Client: The target is the molybdopterin synthase sulfur carrier subunit: MIQIKFFASLRESIGTSSLNLEYAGESTVADVAKELFERGEEWRLLEERDVLCAVNQTLCGKDAIVNDGDEIAFFPPVTGG

The starting antibody Fv is: VH: EVQLVESGGGLVQPGGSLRLSCAASGFTDDDYHMHWVRQAPGKGLEWVGWIFPEYGVTDYADSVKGRFTISADTSKNTAYLQMNSLRAEDTAVYYCARFEDDDSYWGQGTLVTVSS VL: DIQMTQSPSSLSASVGDRVTITCRASQDIDDRLAWYQQKPGKAPKLLIYSASSLASGVPSRFSGSGSGTDFTLTISSLQPEDFATYYCQQYDTSTTTFGQGTKVEIK

Structure prediction before any mutation:
């Protein structure tokens, strides 16, 4: 399982603060986000170029590798909430 | 009314340490980046770093990486800037700031002077 | 870090003048650019965000344009209260950066 957290305007737009996703093998943060797009248009906010992400509380790019048991967090841009 | 107040500035010798505080009040949410921005006398603005207090993630300007650490105590609505190995070029007014989409909030700044 | 270069570093103008300040990013930042005004002894104030959107309470004589690497702040008719230093800021990456500033002085 991967735990995913959403903060601030992302949480408000998406309508949840967290969810769990089954690990599907080697994936990046971008791949995990893309899997969420089928849930609705509001989830495409995660692909905005200035949305920040972290894996296990370490700031990273969306190309970072995600492993089973990891926690992903998505943040608003540095100028925004 | 929203307010940011910096404190902890003063005179320190090169190689010394100092901790600044940024107390936030009047904000109704805690889902925000808190930034430190400095301005040397007569010079421009230089971003120092940020913390996202609810999750504790940080990032820093290259000029301060390894020497400065940003932290937060969400129960006190306060962010901190721990400055170590201070140099003369760190002399500046230090602001804390919250950048929102259509507005920005800044404190009045606190002066740090690094001098022998 | 992305470098932000402002031009000019200073200018002199009269009340009523049209003033143009430019900002160039070292890489494409799309529209993730803000403009700030700072008066002596005061904290900066946001004028423009997203390259062209006016911040809360900012007079309509201020406008911003551009995308990618080249950006412009325009003051259509300079007022006495507009003599200040102006900064651009990029926020396209986690390491936000400011330009060096442009001082607008009374002629």
């Amino acid at each position: 399982m991967i735990q995913i957290k959403f903060f601030a305007s992302l949480r408000e737009s998406i309508g949840t603060s967290s969810l769990n996703l089954e690990y599907a093998g080697e994936s990046t943060v971008a791949d995990v986000a893309k899997e969420l797009f089928e849930r609705g248009e509001e989830w495409r906010l995660l692909e905005e170029r200035d949305v920040l992400c972290a894996v296990n509380q370490t700031l990273c790019g969306k190309d970072a590798i995600v492993n089973d048991g990891d926690e992903i967090a998505f943040f608003p841009p540095v100028t925004g909430g | 009314e929203v307010q940011l107040v910096e404190s902890g500035g003063g005179l320190v010798q090169p190689g010394g340490s100092l901790r600044l505080s940024c107390a936030a009040s009047g904000f109704t949410d805690d889902d925000y980046h808190m930034h430190w921005v400095r301005q040397a006398p007569g010079k421009g603005l230089e971003w120092v770093g940020w913390i996202f207090p609810e999750y504790g993630v940080t990032d820093y300007a290259d000029s301060v990486k390894g020497r400065f650490t940003i932290s937060a105590d969400t129960s006190k609505n306060t962010a901190y800037l721990q400055m170590n190995s201070l140099r003369a070029e760190d002399t500046a007014v230090y602001y804390c700031a919250r950048f929102e989409d259509d507005d920005s909030y800044w404190g009045q700044g606190t002066l740090v002077t690094v001098s022998s | 870090d992305i470098q932000m270069t402002q031009s000019p570093s200073s200018l002199s103008a009269s009340v009523g003048d049209r003033v143009t300040i430019t900002c160039r990013a070292s890489q494409d930042i799309d529209d993730r650019l803000a403009w700030y005004q700072q008066k002596p002894g005061k904290a900066p104030k946001l004028l423009i965000y997203s390259a062209s959107s006016l911040a809360s309470g900012v007079p309509s004589r201020f406008s911003g344009s551009g995308s990618g690497t080249d950006f412009t702040l325009t003051i259509s008719s300079l007022q006495p209260e507009d003599f200040a230093t102006y900064y651009c800021q990029q926020y396209d990456t986690s390491t936000t950066t400011f330009g060096q500033g442009t001082k607008v002085e009374i002629k």

Consultant: All structures and outcomes here come from comparing computed models, not from measurement.

Client: Numbering each chain sequentially, take serine in place of VH His33, asparagine in place of VH Tyr55 and tyrosine in place of VH Asp101. Is predicted binding left intact?

Consultant: VH His33 rests on target Pro76 and Val78. VH Tyr55 contacts target Phe7, Gln57, Glu71 and Ala73, while VH Asp101 grazes the target's tail, Thr79 to Gly81. Predicted binding is badly impaired. The asparagine keeps only Phe7, and the serine just a backbone hydrogen bond to Val78. Losing both rings probably outweighs the new tyrosine's contact with Gly81.

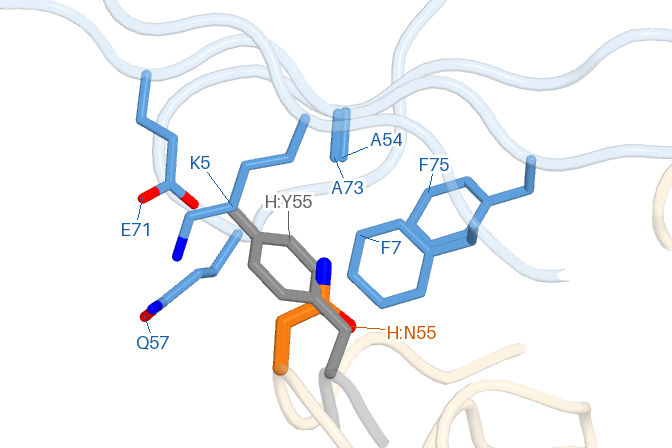
Asparagine in place of VH Tyr55 near target Phe7 and Glu71, with the old side chain gray, the new orange and the target blue. These views use one predicted model apiece and draw its polar contacts as dashes; the discussion ignores those that don't recur across predictions.

Client: How does a design rank with arginine in place of VH Tyr55, aspartate in place of VH Glu100 and isoleucine in place of VL Asp92?

Consultant: VH Tyr55 hydrogen-bonds to target Glu71, VH Glu100 skims the tail, and VL Asp92 pairs with target Arg49. It is predicted below the template, still the starting design. The arginine pairs with Glu71 but nears target Lys5, and isoleucine forfeits the Arg49 salt bridge. Either could hurt.

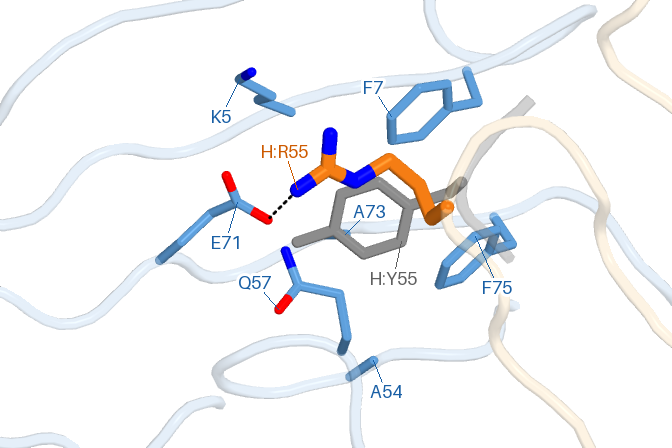
Arginine in place of VH Tyr55, with target Lys5 and Glu71.

Client: With tyrosine in place of VH His33 and isoleucine in place of VL Thr96, is it expected to hold more firmly?

Consultant: The histidine lies against target Pro76 and Val78, and the threonine hardly reaches Val78. Yes, more firmly by prediction, so both mutations enter the template. The tyrosine hydrogen-bonds to Pro76's backbone and adds Pro77, while isoleucine meets Val78. Together they seem to cover this nonpolar stretch better.

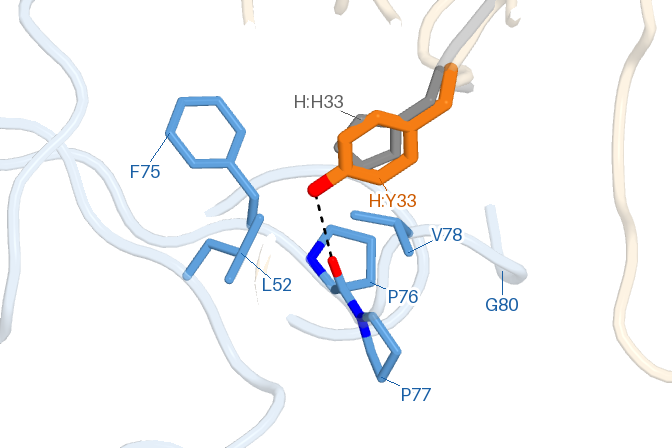
Tyrosine in place of VH His33, with target Pro76, Pro77 and Val78.

Client: Imagine phenylalanine in place of VH Tyr33, glutamate in place of VH Asp101 and tyrosine in place of VL Asp92. How would computed affinity compare?

Consultant: These positions hold target Pro76, brush the tail and pair with target Arg49, respectively. Expected affinity is lower. Phenylalanine lacks the hydroxyl and trades both prolines for target Leu52 and Phe75, a plausible cause. However, the glutamate also loses touch, and the Arg49 salt bridge becomes a hydrogen bond.

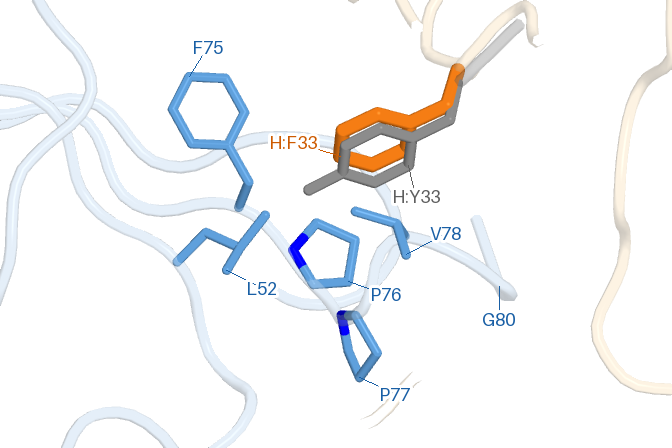
Phenylalanine in place of VH Tyr33, with target Leu52, Phe75 and Pro76.

Client: Does tyrosine in place of VH Val57, with tryptophan in place of VH Phe99, tighten the predicted grip?

Consultant: The valine touches target Gln57 and Phe75, the phenylalanine target Thr79. Seemingly not; the modelled grip loosens greatly. The tyrosine adds target Ala54 and Leu59, and tryptophan keeps Thr79, but VH Glu54 and VH Asp59 lose contacts. The extra bulk may displace neighbours.

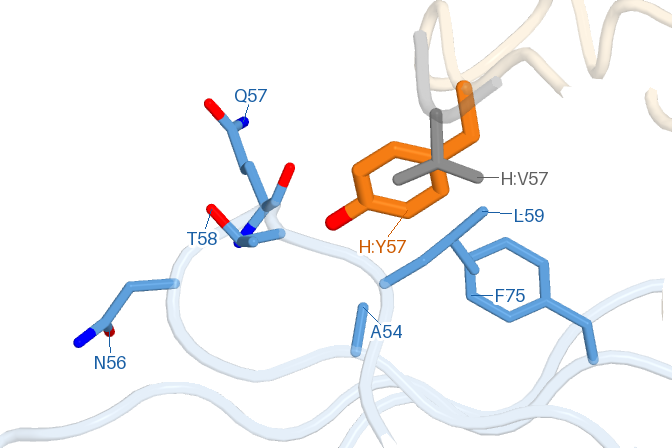
Tyrosine in place of VH Val57, with target Gln57, Leu59 and Phe75.

Client: Judge valine in place of VH Tyr33 with tryptophan in place of VH Tyr55. Does modelled binding drop?

Consultant: The first tyrosine spans target Pro76 to Val78; the second covers target Phe7 and bonds to Glu71. Yes, predicted binding drops sharply. Valine reaches only Val78, and tryptophan packs broadly without the Glu71 bond. Uncovering the prolines is a likely contributor.

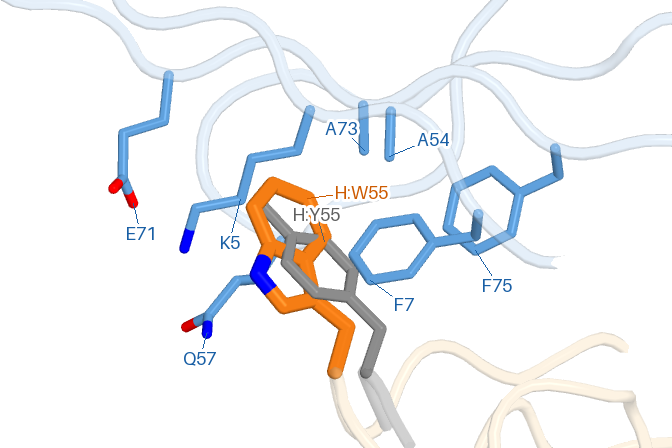
Tryptophan in place of VH Tyr55, with target Phe7 and Glu71.

Client: Is binding expected to survive alanine in place of both VH Tyr33 and VL Asp92?

Consultant: They engage the target's prolines and Arg49, respectively. Binding is predicted to suffer severely. Both alanines hardly touch the target, presumably being too short to replace the ring or the salt bridge.

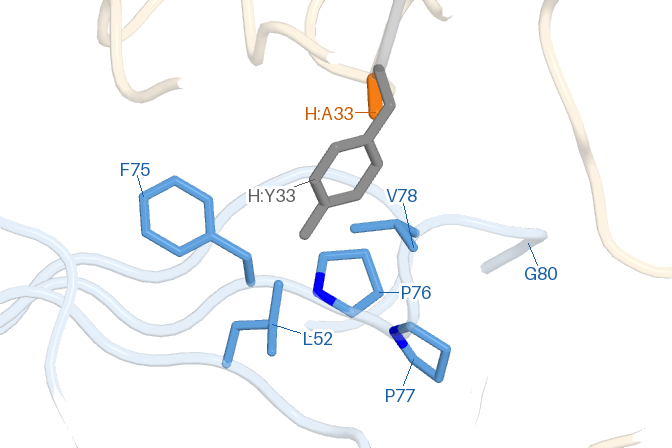
Alanine in place of VH Tyr33, with target Pro76 and Val78.

Client: Where does tyrosine in place of VH Asp101, with isoleucine in place of VL Thr93, rank?

Consultant: The aspartate grazes the target's tail, the threonine its Val78. The design is predicted about level with the template, which stays. Both replacements remain peripheral, which may explain their tolerance.

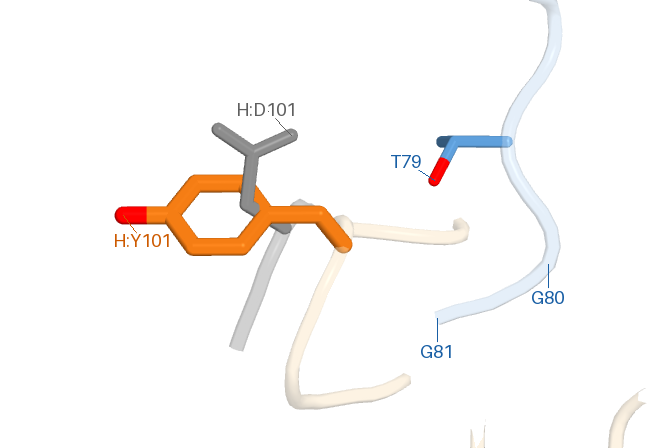
Tyrosine in place of VH Asp101, with target Thr79 to Gly81.

Client: Would methionine in place of VH Phe99 and valine in place of VL Ile96 give a firmer predicted hold?

Consultant: The originals lean on target Thr79 and Val78, respectively. No, the computed hold is about as firm, and neither is kept. Methionine preserves the Thr79 contact, suggesting a ring is optional, while valine recedes from Val78.

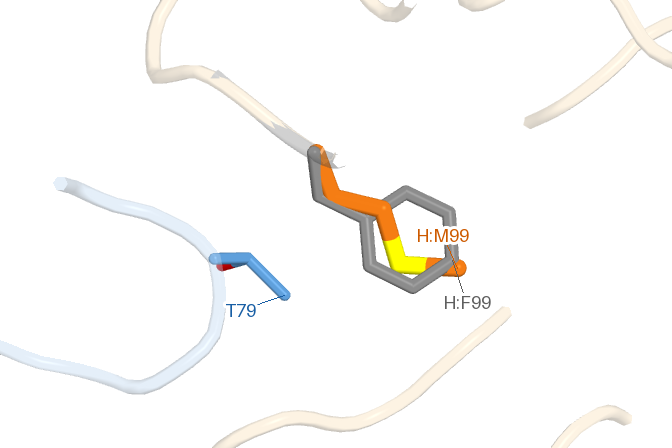
Methionine in place of VH Phe99, with target Thr79.

Client: Picture threonine in place of both VH Tyr33 and VH Asp101, plus phenylalanine in place of VL Ile29. What happens to the expected affinity?

Consultant: The tyrosine bonds to target Pro76; the others just brush the tail and target Arg49. Predicted affinity falls. VH Thr33 scarcely reaches target Val78, VH Thr101 stays marginal and the phenylalanine makes no lasting contact. Again, exposed prolines may be responsible.

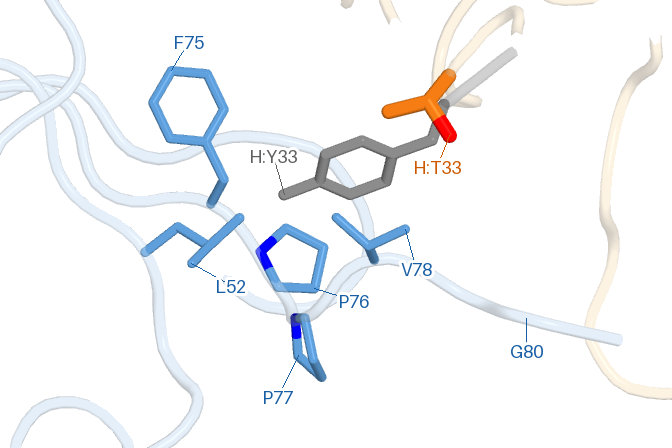
Threonine in place of VH Tyr33, with target Pro76 to Val78.

Client: Is it predicted to bind more tightly with glutamate in place of both VH Asp31 and VH Asp101, and histidine in place of VL Arg32?

Consultant: VH Asp31 engages target Ala8 and Arg11, and VH Asp101 skims the tail. VL Arg32 pairs with target Glu48 and Asp50 but sits near the similarly charged Arg49. Seemingly yes, by prediction, and this becomes the template. The longer VH Glu31 keeps its partners and adds target Phe7, while VH Glu101 stays marginal. Histidine hydrogen-bonds to Asp50, and VL Asp28 gains a salt bridge to Arg49. Added packing and relieved repulsion may both help.

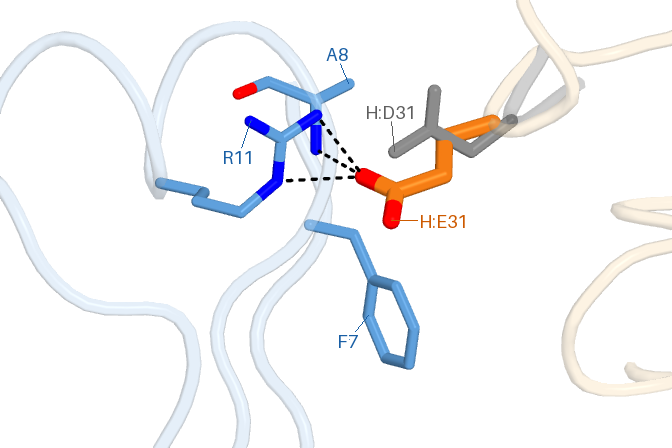
Glutamate in place of VH Asp31, with target Phe7, Ala8 and Arg11.

Client: Does computed binding drop with glutamate in place of both VH Phe52 and VL Asp30, and tryptophan in place of VH Phe99?

Consultant: VH Phe52 lies against target Phe7 and Phe75, VL Asp30 grazes target Arg49, and VH Phe99 contacts the tail. Yes, steeply in the prediction. VH Glu52 loses Phe7, and tryptophan loses a backbone bond to target Gly80. Charge on an aromatic patch probably costs more than VL Glu30's new Arg49 salt bridge returns.

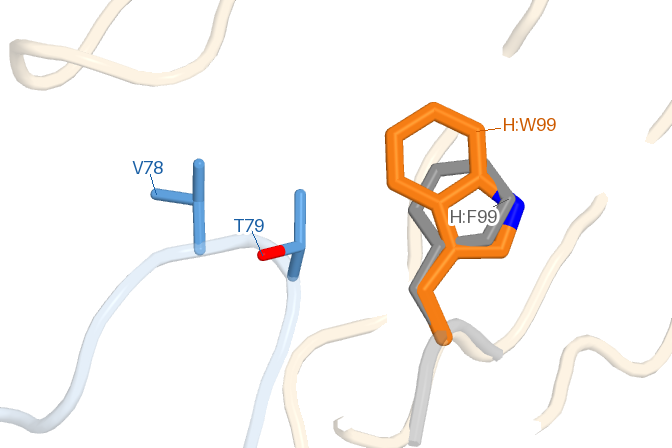
Tryptophan in place of VH Phe99, with target Val78 and Thr79.

Client: Do proline in place of VH Phe99 and histidine in place of VL Tyr91 leave modelled binding intact?

Consultant: Both originals touch target Thr79. Yes, predicted binding is essentially untouched, and the template stays. Both replacements keep that contact, and histidine's hydrogen bond to Thr79 may offset the lost backbone bond to target Gly80.

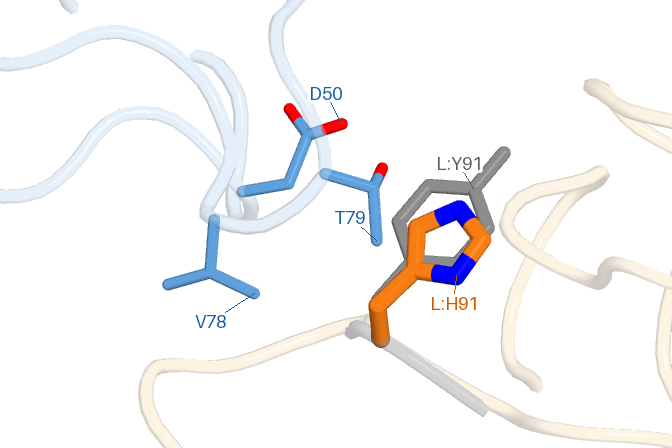
Histidine in place of VL Tyr91, with target Thr79.

Client: How would you rank leucine in place of VH Tyr55 with tyrosine in place of VL Asp92?

Consultant: The old residues bond to target Glu71 and Arg49, respectively. Roughly level in the prediction, so neither is adopted. Leucine still covers target Phe7, Ala73 and Phe75, and the new tyrosine packs and hydrogen-bonds against Arg49. Nonpolar coverage may matter more than the Glu71 bond.

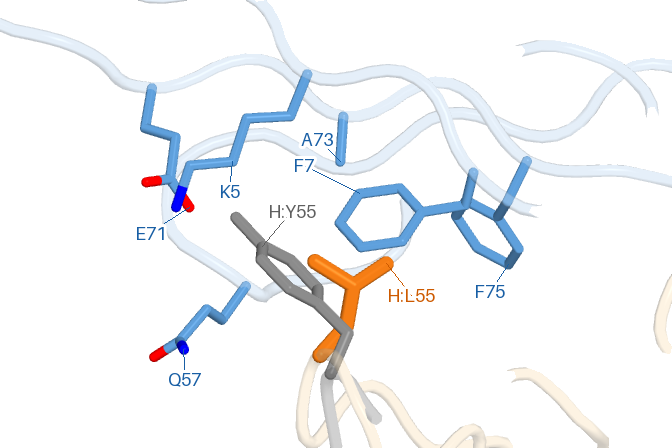
Leucine in place of VH Tyr55, with target Phe7, Ala73 and Phe75.

Client: Is it expected to hold more firmly with methionine in place of VH Pro53, threonine in place of VH Asp103 and tyrosine in place of VL Asp92?

Consultant: Neither VH residue has a steady target contact; VL Asp92 pairs with target Arg49. Yes, the modelled hold is firmer, and all three join the template. The tyrosine lies along Arg49 with a backbone hydrogen bond, threonine grazes target Gly81, and methionine makes no contact. Since this tyrosine brought no gain in earlier combinations, the contacts leave the improvement largely unexplained.

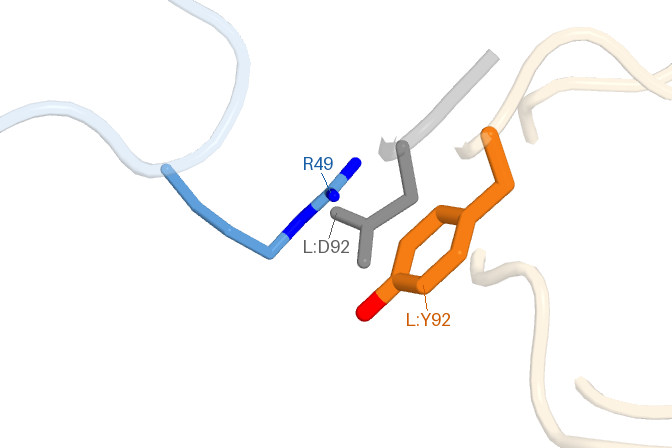
Tyrosine in place of VL Asp92, with target Arg49.

Client: Suppose leucine in place of VH Glu101, glutamine in place of VL Tyr91 and tyrosine in place of VL Ser94. How does predicted affinity compare?

Consultant: In that order, the originals contact target Gly81, Thr79 with Gly80, and Leu52. Expected affinity is lower. The new tyrosine adds target Leu59 and Val78, but glutamine loses Gly80, leucine's backbone bond shifts to Thr79, and VH Phe99 stops packing against the tail. Disturbing the tail probably outweighs the gain.

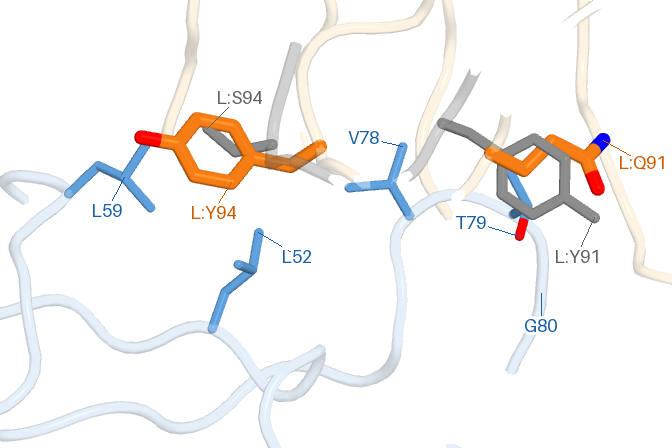
Tyrosine in place of VL Ser94 and glutamine in place of VL Tyr91, with target Leu52, Val78 and Thr79.

Client: Which design is best overall, and what does this target want?

Consultant: The current template, predicted to bind far better than the start: VH: EVQLVESGGGLVQPGGSLRLSCAASGFTDDEYYMHWVRQAPGKGLEWVGWIFMEYGVTDYADSVKGRFTISADTSKNTAYLQMNSLRAEDTAVYYCARFEEDTSYWGQGTLVTVSS VL: DIQMTQSPSSLSASVGDRVTITCRASQDIDDHLAWYQQKPGKAPKLLIYSASSLASGVPSRFSGSGSGTDFTLTISSLQPEDFATYYCQQYYTSTITFGQGTKVEIK

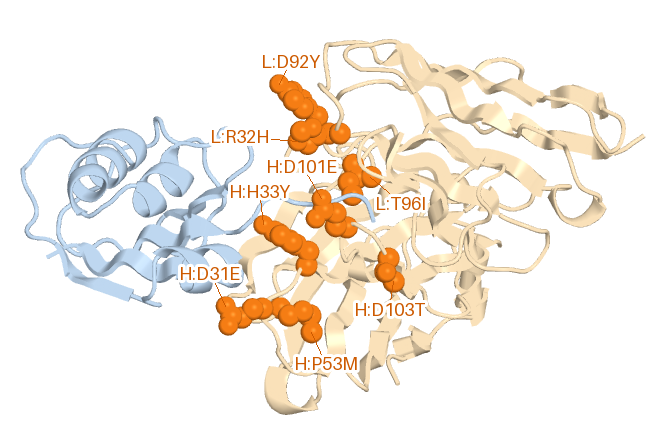
The final complex, with the target pale blue, the binder pale orange and side chains changed from the start as orange spheres.

Consultant: Mutations came in groups, so individual credit is inferred. The predictions favor tyrosine at VH 33, bonding to target Pro76, and nonpolar cover from VH Trp50 and VL Ile96 over target Val78. Target Phe7 and Phe75 suit phenylalanine at VH 52 and tyrosine, or possibly leucine, at VH 55. At the edges, the predictions favor glutamate at VH 31 for target Arg11, histidine at VL 32 for target Asp50 and, tentatively, tyrosine at VL 92 for target Arg49. The tail is held by packing and backbone bonds around VH 99 to 101 and VL Tyr91.

The predictions disfavor designs with small residues at VH 33, charge at VH 52, asparagine, arginine or tryptophan at VH 55, or extra bulk at VH 57 and VH 99.